The target was the YlqD protein from Halobacillus.

Target sequence: MVPKSDFVPHTYISFHVKGRGLTFPFFTIQRKNEKGGSWMQIIRKIPVKQVLTETSRELLIERFEKQSSQLDQECRQLAFEQKKLERKPGMSKQEVEKRFSKEISRRKEQMRWITGQLSQLSILPDHSELEIDEVEAILTVEEGDDWKTAVTEQQIIIKDGKVIRAR

Starting minibinder sequence: SEEFERKAQELIDKSLESDTAEEGLKYIIKVLKEMISYVPKSNPVYPFVKQNLKDAKIVQNEKDPIEKFALTLQLKIGAKKLFEAIIS

Computed backbone of the complex, before any changes:
Amino acid sequence: MVPKSDFVPHTYISFHVKGRGLTFPFFTIQRKNEKGGSWMQIIRKIPVKQVLTETSRELLIERFEKQSSQLDQECRQLAFEQKKLERKPGMSKQEVEKRFSKEISRRKEQMRWITGQLSQLSILPDHSELEIDEVEAILTVEEGDDWKTAVTEQQIIIKDGKVIRAR
Amino acid sequence: SEEFERKAQELIDKSLESDTAEEGLKYIIKVLKEMISYVPKSNPVYPFVKQNLKDAKIVQNEKDPIEKFALTLQLKIGAKKLFEAIIS
Repeated sequence: MVPKSDFVPHTYISFHVKGRGLTFPFFTIQRKNEKGGSWMQIIRKIPVKQVLTETSRELLIERFEKQSSQLDQECRQLAFEQKKLERKPGMSKQEVEKRFSKEISRRKEQMRWITGQLSQLSILPDHSELEIDEVEAILTVEEGDDWKTAVTEQQIIIKDGKVIRAR
Repeated sequence: SEEFERKAQELIDKSLESDTAEEGLKYIIKVLKEMISYVPKSNPVYPFVKQNLKDAKIVQNEKDPIEKFALTLQLKIGAKKLFEAIIS
């Protein structure tokens, strides 16, 4: 299972472009000179889970199948464009392959994750909570913070289109 | 509107047909600007359009030609996805 750290696979966020070095130009680890302390910002990944009902199960299956199809199409496009770039004079085929295989592998890993979720949808009973997405949050950590509270796992639970738990 | 859809589709097609990253980025930036003008700020898609425009301008300055081509392709894919989300 490859981490989804460089990709944010949300229904709304699924077309969020996350380029390397481009992903969050606002997110730098910085220390601001303040009287009494230092601080930094970290990024937390928070799972989004959906309560399964007959209706939400059907909608999730449709959504996941559509996402998987789109990822497959993107892999085919990447492969095509890779060959086009490799034909250009002066291009290192090895470096092109390395760069494009990274993008293709990320998408194939997302497809494998989706396959796992589809399998879980066929097994899990109604009222189960299934991870359907992941969001990123910015957490400010300051001197004096309770570290246990700062690193406590968080999650968002959705039922019928509404957030029913966010902690 | 019909005018936005026709113009945006034309720009996306031109970006996909482009042979260089520089040409592709020109069309990507144009279509993202069209989206910014068309999409109300209250639309959940709006922040993503703004971020993609910012990213496109950063990629214009990318010095590694392989990275620039790959990032430009990702922006082409992203612009098409944003367009489809806007008109759906």

All structures and binding effects described here were predicted by computer, and none was measured.

## Design 1: D19E and I77H

The affinity of the variant with D19E and I77H was estimated to be far lower than that of the starting design. In the binder, Asp19 had made a backbone hydrogen bond from a loop to target Lys88, while Ile77 in helix 4 had rested against target Glu74. The variant could not be placed reliably on the target, and neither edit could be blamed alone. The starting sequence remained the working design.

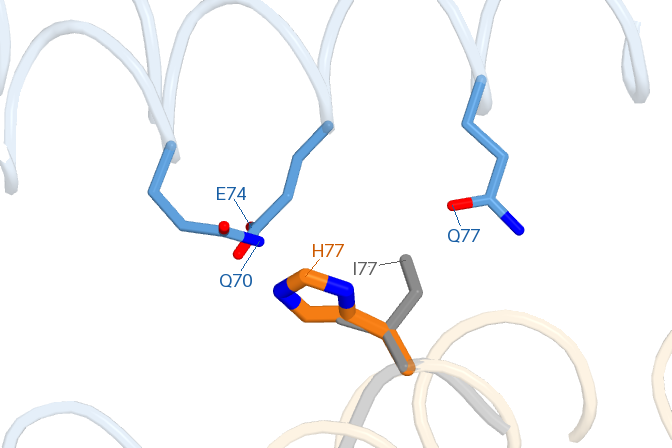
I77H overlaid on the earlier pose, with the old side chain gray, the new one orange, and target Gln70, Glu74 and Gln77 blue. Throughout, dashed lines are the polar contacts of just the one model drawn; a bond that most other predictions lack is treated as absent in the text.

## Design 2: L82V

In the prediction, L82V made the binder much less sticky toward the target. Binder Leu82, in helix 4, had no consistent target contact, and the valine variant had no dependable binding geometry, so contacts did not explain the loss. A shorter, beta-branched side chain may have unsettled the binder's own helix or its packing. The edit was dropped.

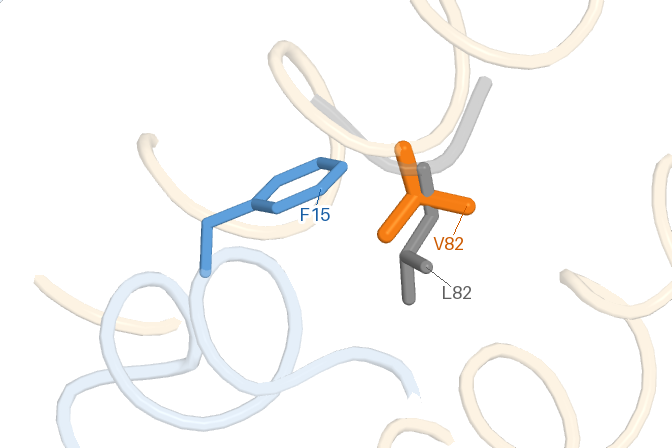
L82V, shown with target Phe15.

## Design 3: K54R

The modelled complex with the binder bearing K54R was about as tight as with the working design. Neither lysine nor arginine at this helix 3 position engaged the target steadily, and the positive charge was preserved, which probably left the interface with little to respond to. The working design kept Lys54.

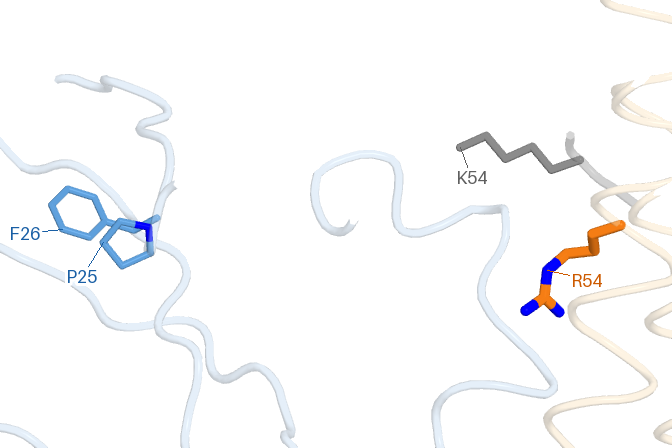
K54R, shown with target Pro25 and Phe26.

## Design 4: Q74E

There was reason to expect that Q74E made binding stronger. Binder Gln74, in helix 4, had formed a hydrogen bond with target Glu103. After the edit the binder shifted, and the glutamate formed a salt bridge with target Arg107 while lying against Glu103. Two negative charges were now close together, but the attraction to the arginine apparently outweighed their repulsion. Q74E entered the working design.

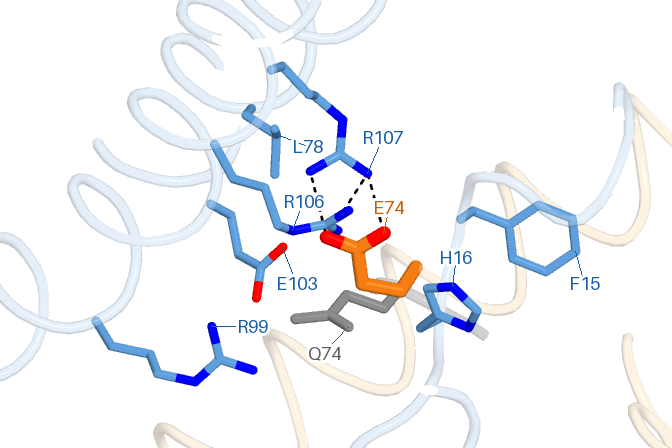
Q74E, shown with target residues including Arg99, Glu103, Arg106 and Arg107.

## Design 5: A70V

The A70V variant's affinity was estimated to be higher than the working design's. Both alanine and valine at this helix 4 position sat against target Arg99 and Phe100. Valine's extra methyl groups plausibly made a fuller fit with the aromatic ring and the hydrocarbon part of the arginine. The pose also adjusted: binder Pro65 reached target Met91, while binder Phe48 lost its packing with target Ile13, as did binder Glu67 with target Arg99. A70V was carried forward alongside Q74E.

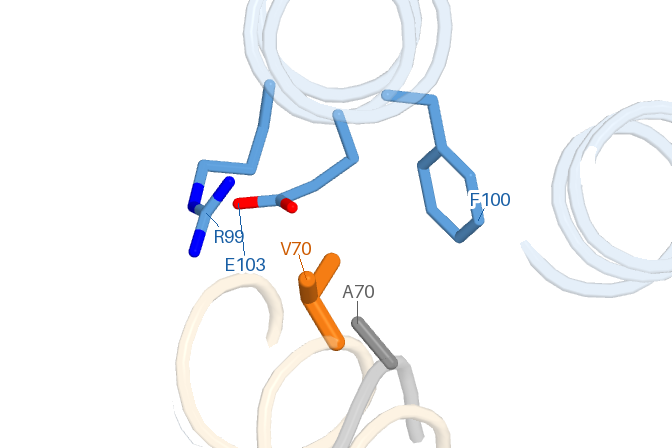
A70V, shown with target Arg99, Phe100 and Glu103.

## Design 6: Q51W

As modelled, Q51W left the binder far less sticky toward the target. Binder Gln51, in helix 3, had made no lasting contact with the target, and no trustworthy complex emerged with tryptophan there. The large indole ring may have been hard to accommodate, but the contacts gave no explanation. The working design kept its glutamine.

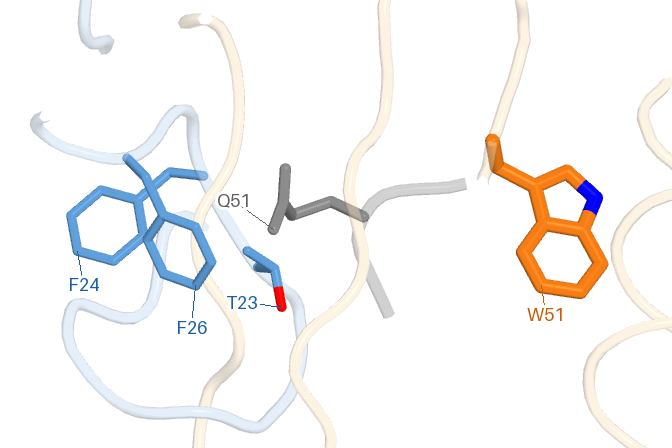
Q51W overlaid on the earlier pose, with target Thr23, Phe24 and Phe26.

## Design 7: F69K

With F69K, the complex was predicted to be about as tight as with the working design. Binder Phe69, in helix 4, had leaned on target Glu81, Leu85 and Phe100. Lysine kept the Leu85 contact, lost Phe100 and formed a salt bridge with Glu81, and in the altered pose binder Val70 also met target Glu103. The charge pair may have made up for the lost aromatic packing, as this patch offered both acidic and nonpolar partners. The edit was not adopted.

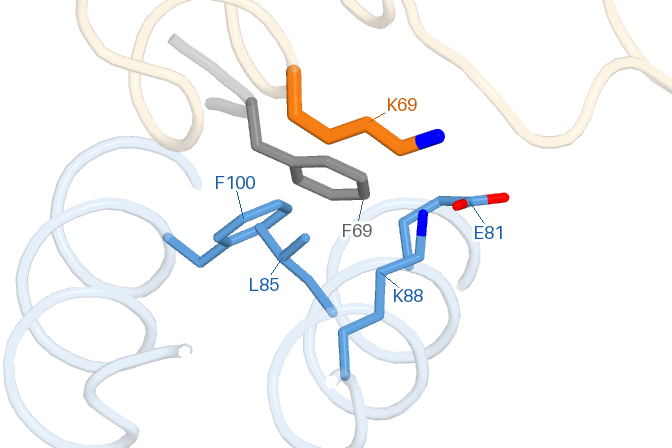
F69K, shown with target Glu81, Leu85, Lys88 and Phe100.

## Design 8: V70Q

V70Q was expected to make binding much weaker. Binder Val70 had nestled against target Arg99 and Phe100, whereas the glutamine variant found no convincing position on the target. Since alanine had been tolerated and valine had improved on it, the site seemed to prefer a compact nonpolar group to a longer polar one. Val70 stayed.

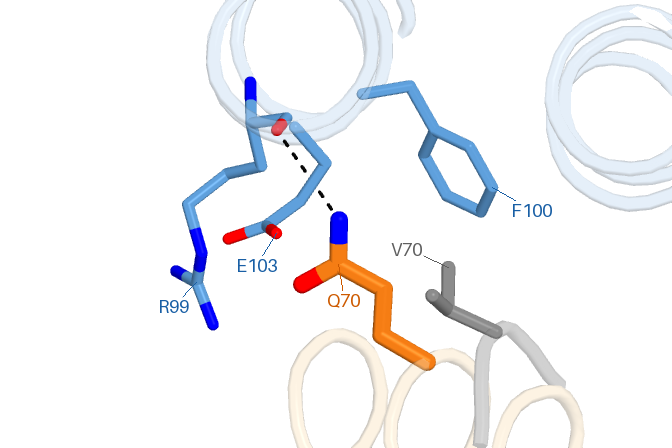
V70Q, shown with target Arg99, Phe100 and Glu103.

## Design 9: L73N

The estimated affinity of the L73N variant fell far below that of the working design. Binder Leu73, in helix 4, had touched target Gln77, Leu78 and Glu81. Asparagine formed a hydrogen bond with Gln77 and stayed against Glu81, but lost Leu78. The binder moved as well, bringing its Lys76 into a salt bridge with target Glu81 and near the like charge of target Lys84. The new polar contacts may not have repaid the cost of taking an amide out of water, and asparagine is also a poor helix former. The edit was set aside.

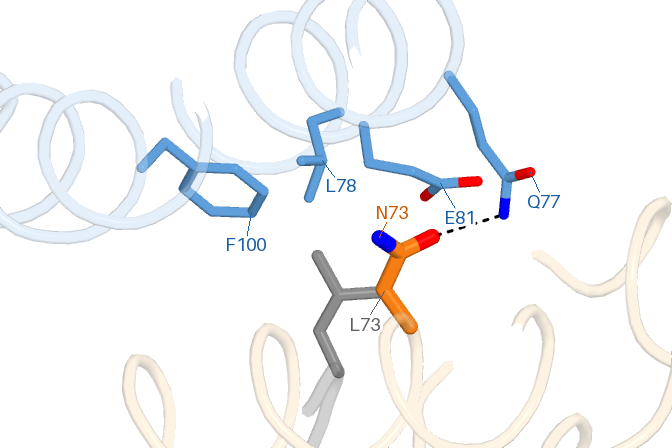
L73N, shown with target Gln77, Leu78, Glu81 and Phe100.

## Design 10: D55L and V70K

Together, D55L and V70K rendered the binder much less sticky in the prediction. Binder Asp55, in helix 3, had lain against target Phe26, and binder Val70 against target Arg99 and Phe100. The variant's placement was too uncertain to show what replaced these contacts. A long, positive lysine beside Arg99 was a plausible cause, in keeping with V70Q, but the effect of D55L could not be separated out. Neither edit was kept.

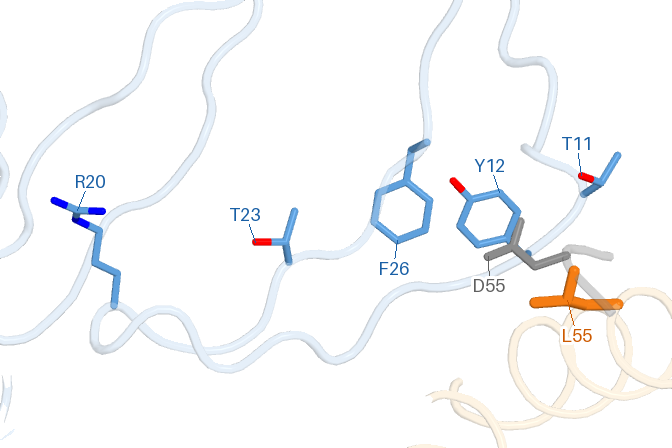
D55L, shown with target Thr11, Tyr12, Arg20, Thr23 and Phe26.

## Design 11: E67Y

The complex with the binder bearing E67Y was predicted to be far looser than with the working design. Binder Glu67, near the beginning of helix 4, had formed a salt bridge with target Arg99. Tyrosine removed the negative charge and added a bulky ring, and no reliable arrangement of the two proteins resulted. Losing the charge pair probably contributed. Glu67 was retained.

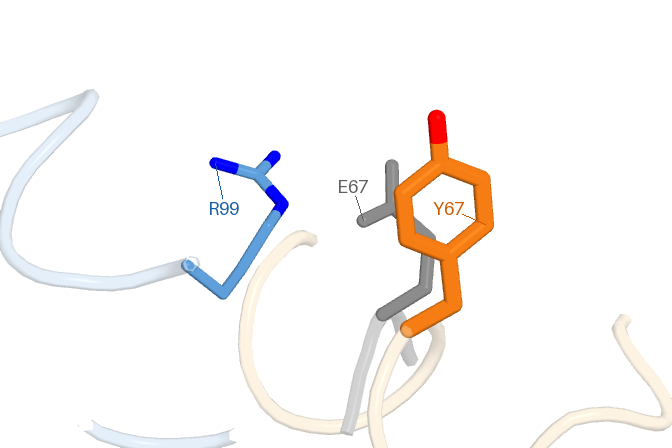
E67Y overlaid on the earlier pose, with target Arg99.

## Design 12: F48Y and E67M

There was reason to expect that F48Y and E67M together made binding much weaker. Binder Phe48, in helix 3, had rested on target Tyr12, but in the shifted pose the tyrosine only grazed target Ile13 and Ser14. Binder Met67 merely brushed target Arg99, where glutamate had made a salt bridge. This second large loss without Glu67 supported a role for its charge, although F48Y may have shared the responsibility. Both edits were dropped.

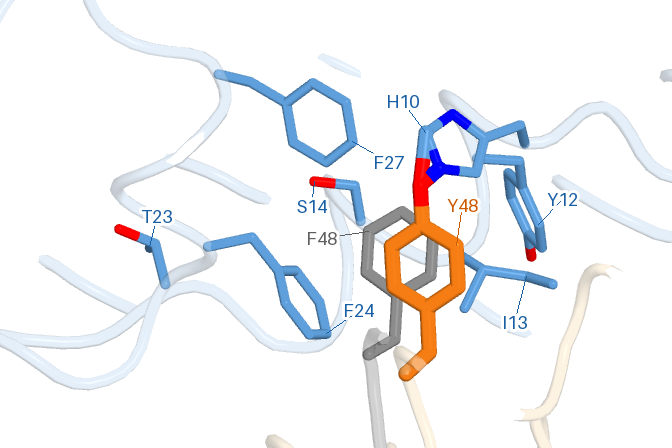
F48Y, shown with target residues including Tyr12, Ile13, Ser14 and Phe24.

## Design 13: D19A

The D19A variant's affinity was estimated to be close to the working design's. By this stage, the binder's loop residue Asp19 had a salt bridge with target Lys84 as well as its backbone hydrogen bond to target Lys88. Alanine kept only a glancing contact with Lys88. As the binder resettled, its Phe48 regained target Ile13 and its Ile66 lost target Leu85. The aspartate thus appeared dispensable, which cast suspicion on I77H in design 1 without clearing D19E. The working design was unchanged.

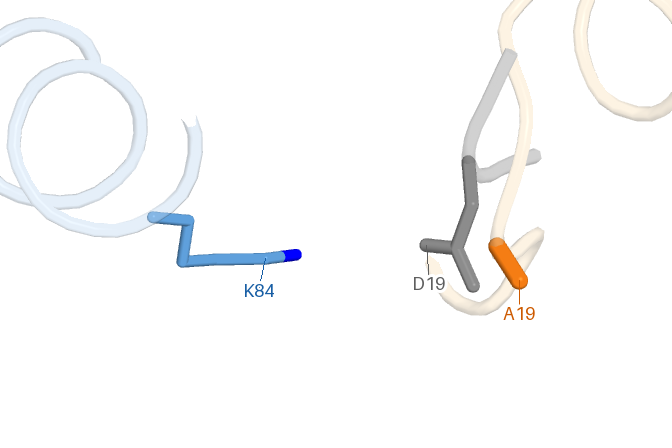
D19A, shown with target Lys84.

## Design 14: I66P

I66P made the modelled binder far less sticky toward the target. Binder Ile66, early in helix 4, had fitted against target Leu85, Glu95, Val96 and Arg99. With proline, the way the binder sat on the target was unresolved. The small ring probably could not cover the same surface, and it may also have distorted the backbone next to binder Pro65. Ile66 stayed.

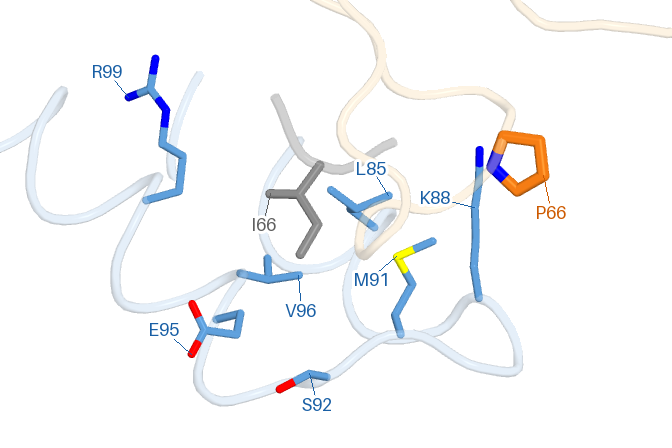
I66P overlaid on the earlier pose, with target residues including Leu85, Glu95, Val96 and Arg99.

## Design 15: I77N

With I77N, the computed complex was much looser than with the working design. Binder Ile77 had pressed against target Glu74, and the asparagine variant yielded no well-defined binding mode. Unlike design 1, this design isolated position 77. It suggested that nonpolar bulk mattered there even beside a charged target residue, perhaps because the methylene groups of glutamate offer a surface for packing. The edit was not kept.

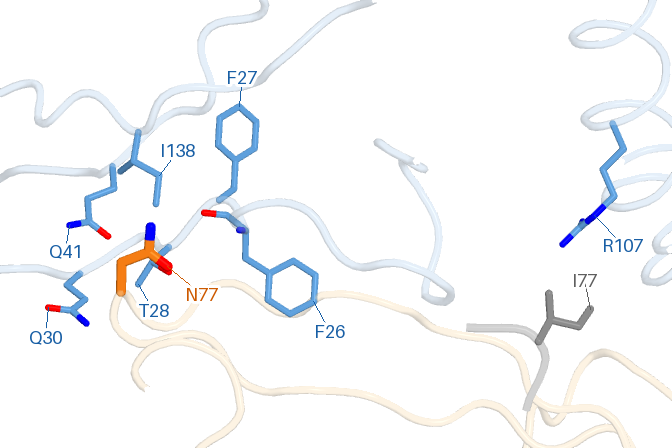
I77N overlaid on the earlier pose, with target residues including Phe26, Phe27, Thr28 and Arg107.

## Design 16: S42Y and L73A

S42Y and L73A together were expected to make binding stronger. Binder position 42, in a loop, had no persistent target contact as either serine or tyrosine. Binder Ala73 still touched target Glu81 but gave up leucine's contacts with target Gln77 and Leu78. In the new pose, binder Leu16 made a backbone hydrogen bond to target Lys84, binder Phe69 settled against that same lysine, and binder Lys76 lay along target Glu81.

A small, helix-friendly alanine may have let the surrounding residues approach without the penalties suspected for asparagine. Neither edit was tested alone, however, so the gain belonged to the pair, and both were carried forward.

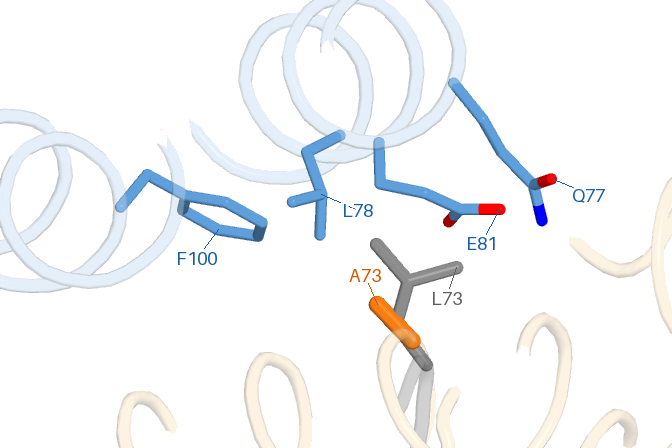
L73A, shown with target Gln77, Leu78, Glu81 and Phe100.

## The final design

Design 16 was the best overall. It carried S42Y, A70V, L73A and Q74E, and its predicted binding was far better than the start's, with a confidently modelled interface.

Final sequence: SEEFERKAQELIDKSLESDTAEEGLKYIIKVLKEMISYVPKYNPVYPFVKQNLKDAKIVQNEKDPIEKFVLTAELKIGAKKLFEAIIS

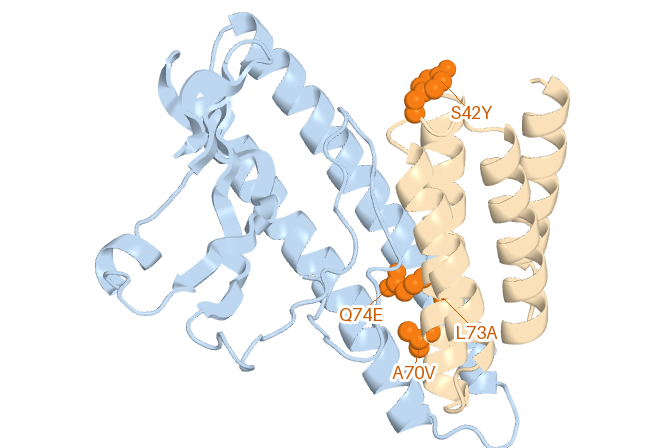
The whole final complex, with the target pale blue, the binder pale orange and the side chains that differ from the start as orange spheres.

## What the predictions favored

Binder helix 4 carried most of the interface. The predictions favored nonpolar side chains at three of its positions: Ile66 against target Leu85, Met91 and Val96; a compact Val70 against target Phe100 and Glu103; and Ile77 against target Glu74, Gln77 and Leu78. At binder position 73, alanine was preferred to leucine, at least in the company of S42Y.

They also favored acidic residues facing the target's arginines, with binder Glu67 paired to Arg99 and binder Glu74 to Arg106 and Arg107. Further salt bridges joined binder Asp64 to target Arg99, binder Lys76 to target Glu81 and binder Lys81 to target Glu74, though those binder positions were never edited. There was room for variation elsewhere, since F69K, D19A and K54R each changed little.

The edits to avoid, on these predictions, were proline at binder position 66, glutamine at 70, asparagine at 73 or 77, and probably any loss of the negative charge at 67. I77H and V70K were suspect too, although each was tried only in a pair. Q51W and L82V were also strongly disfavored, so a position without a regular target contact was not necessarily free to change.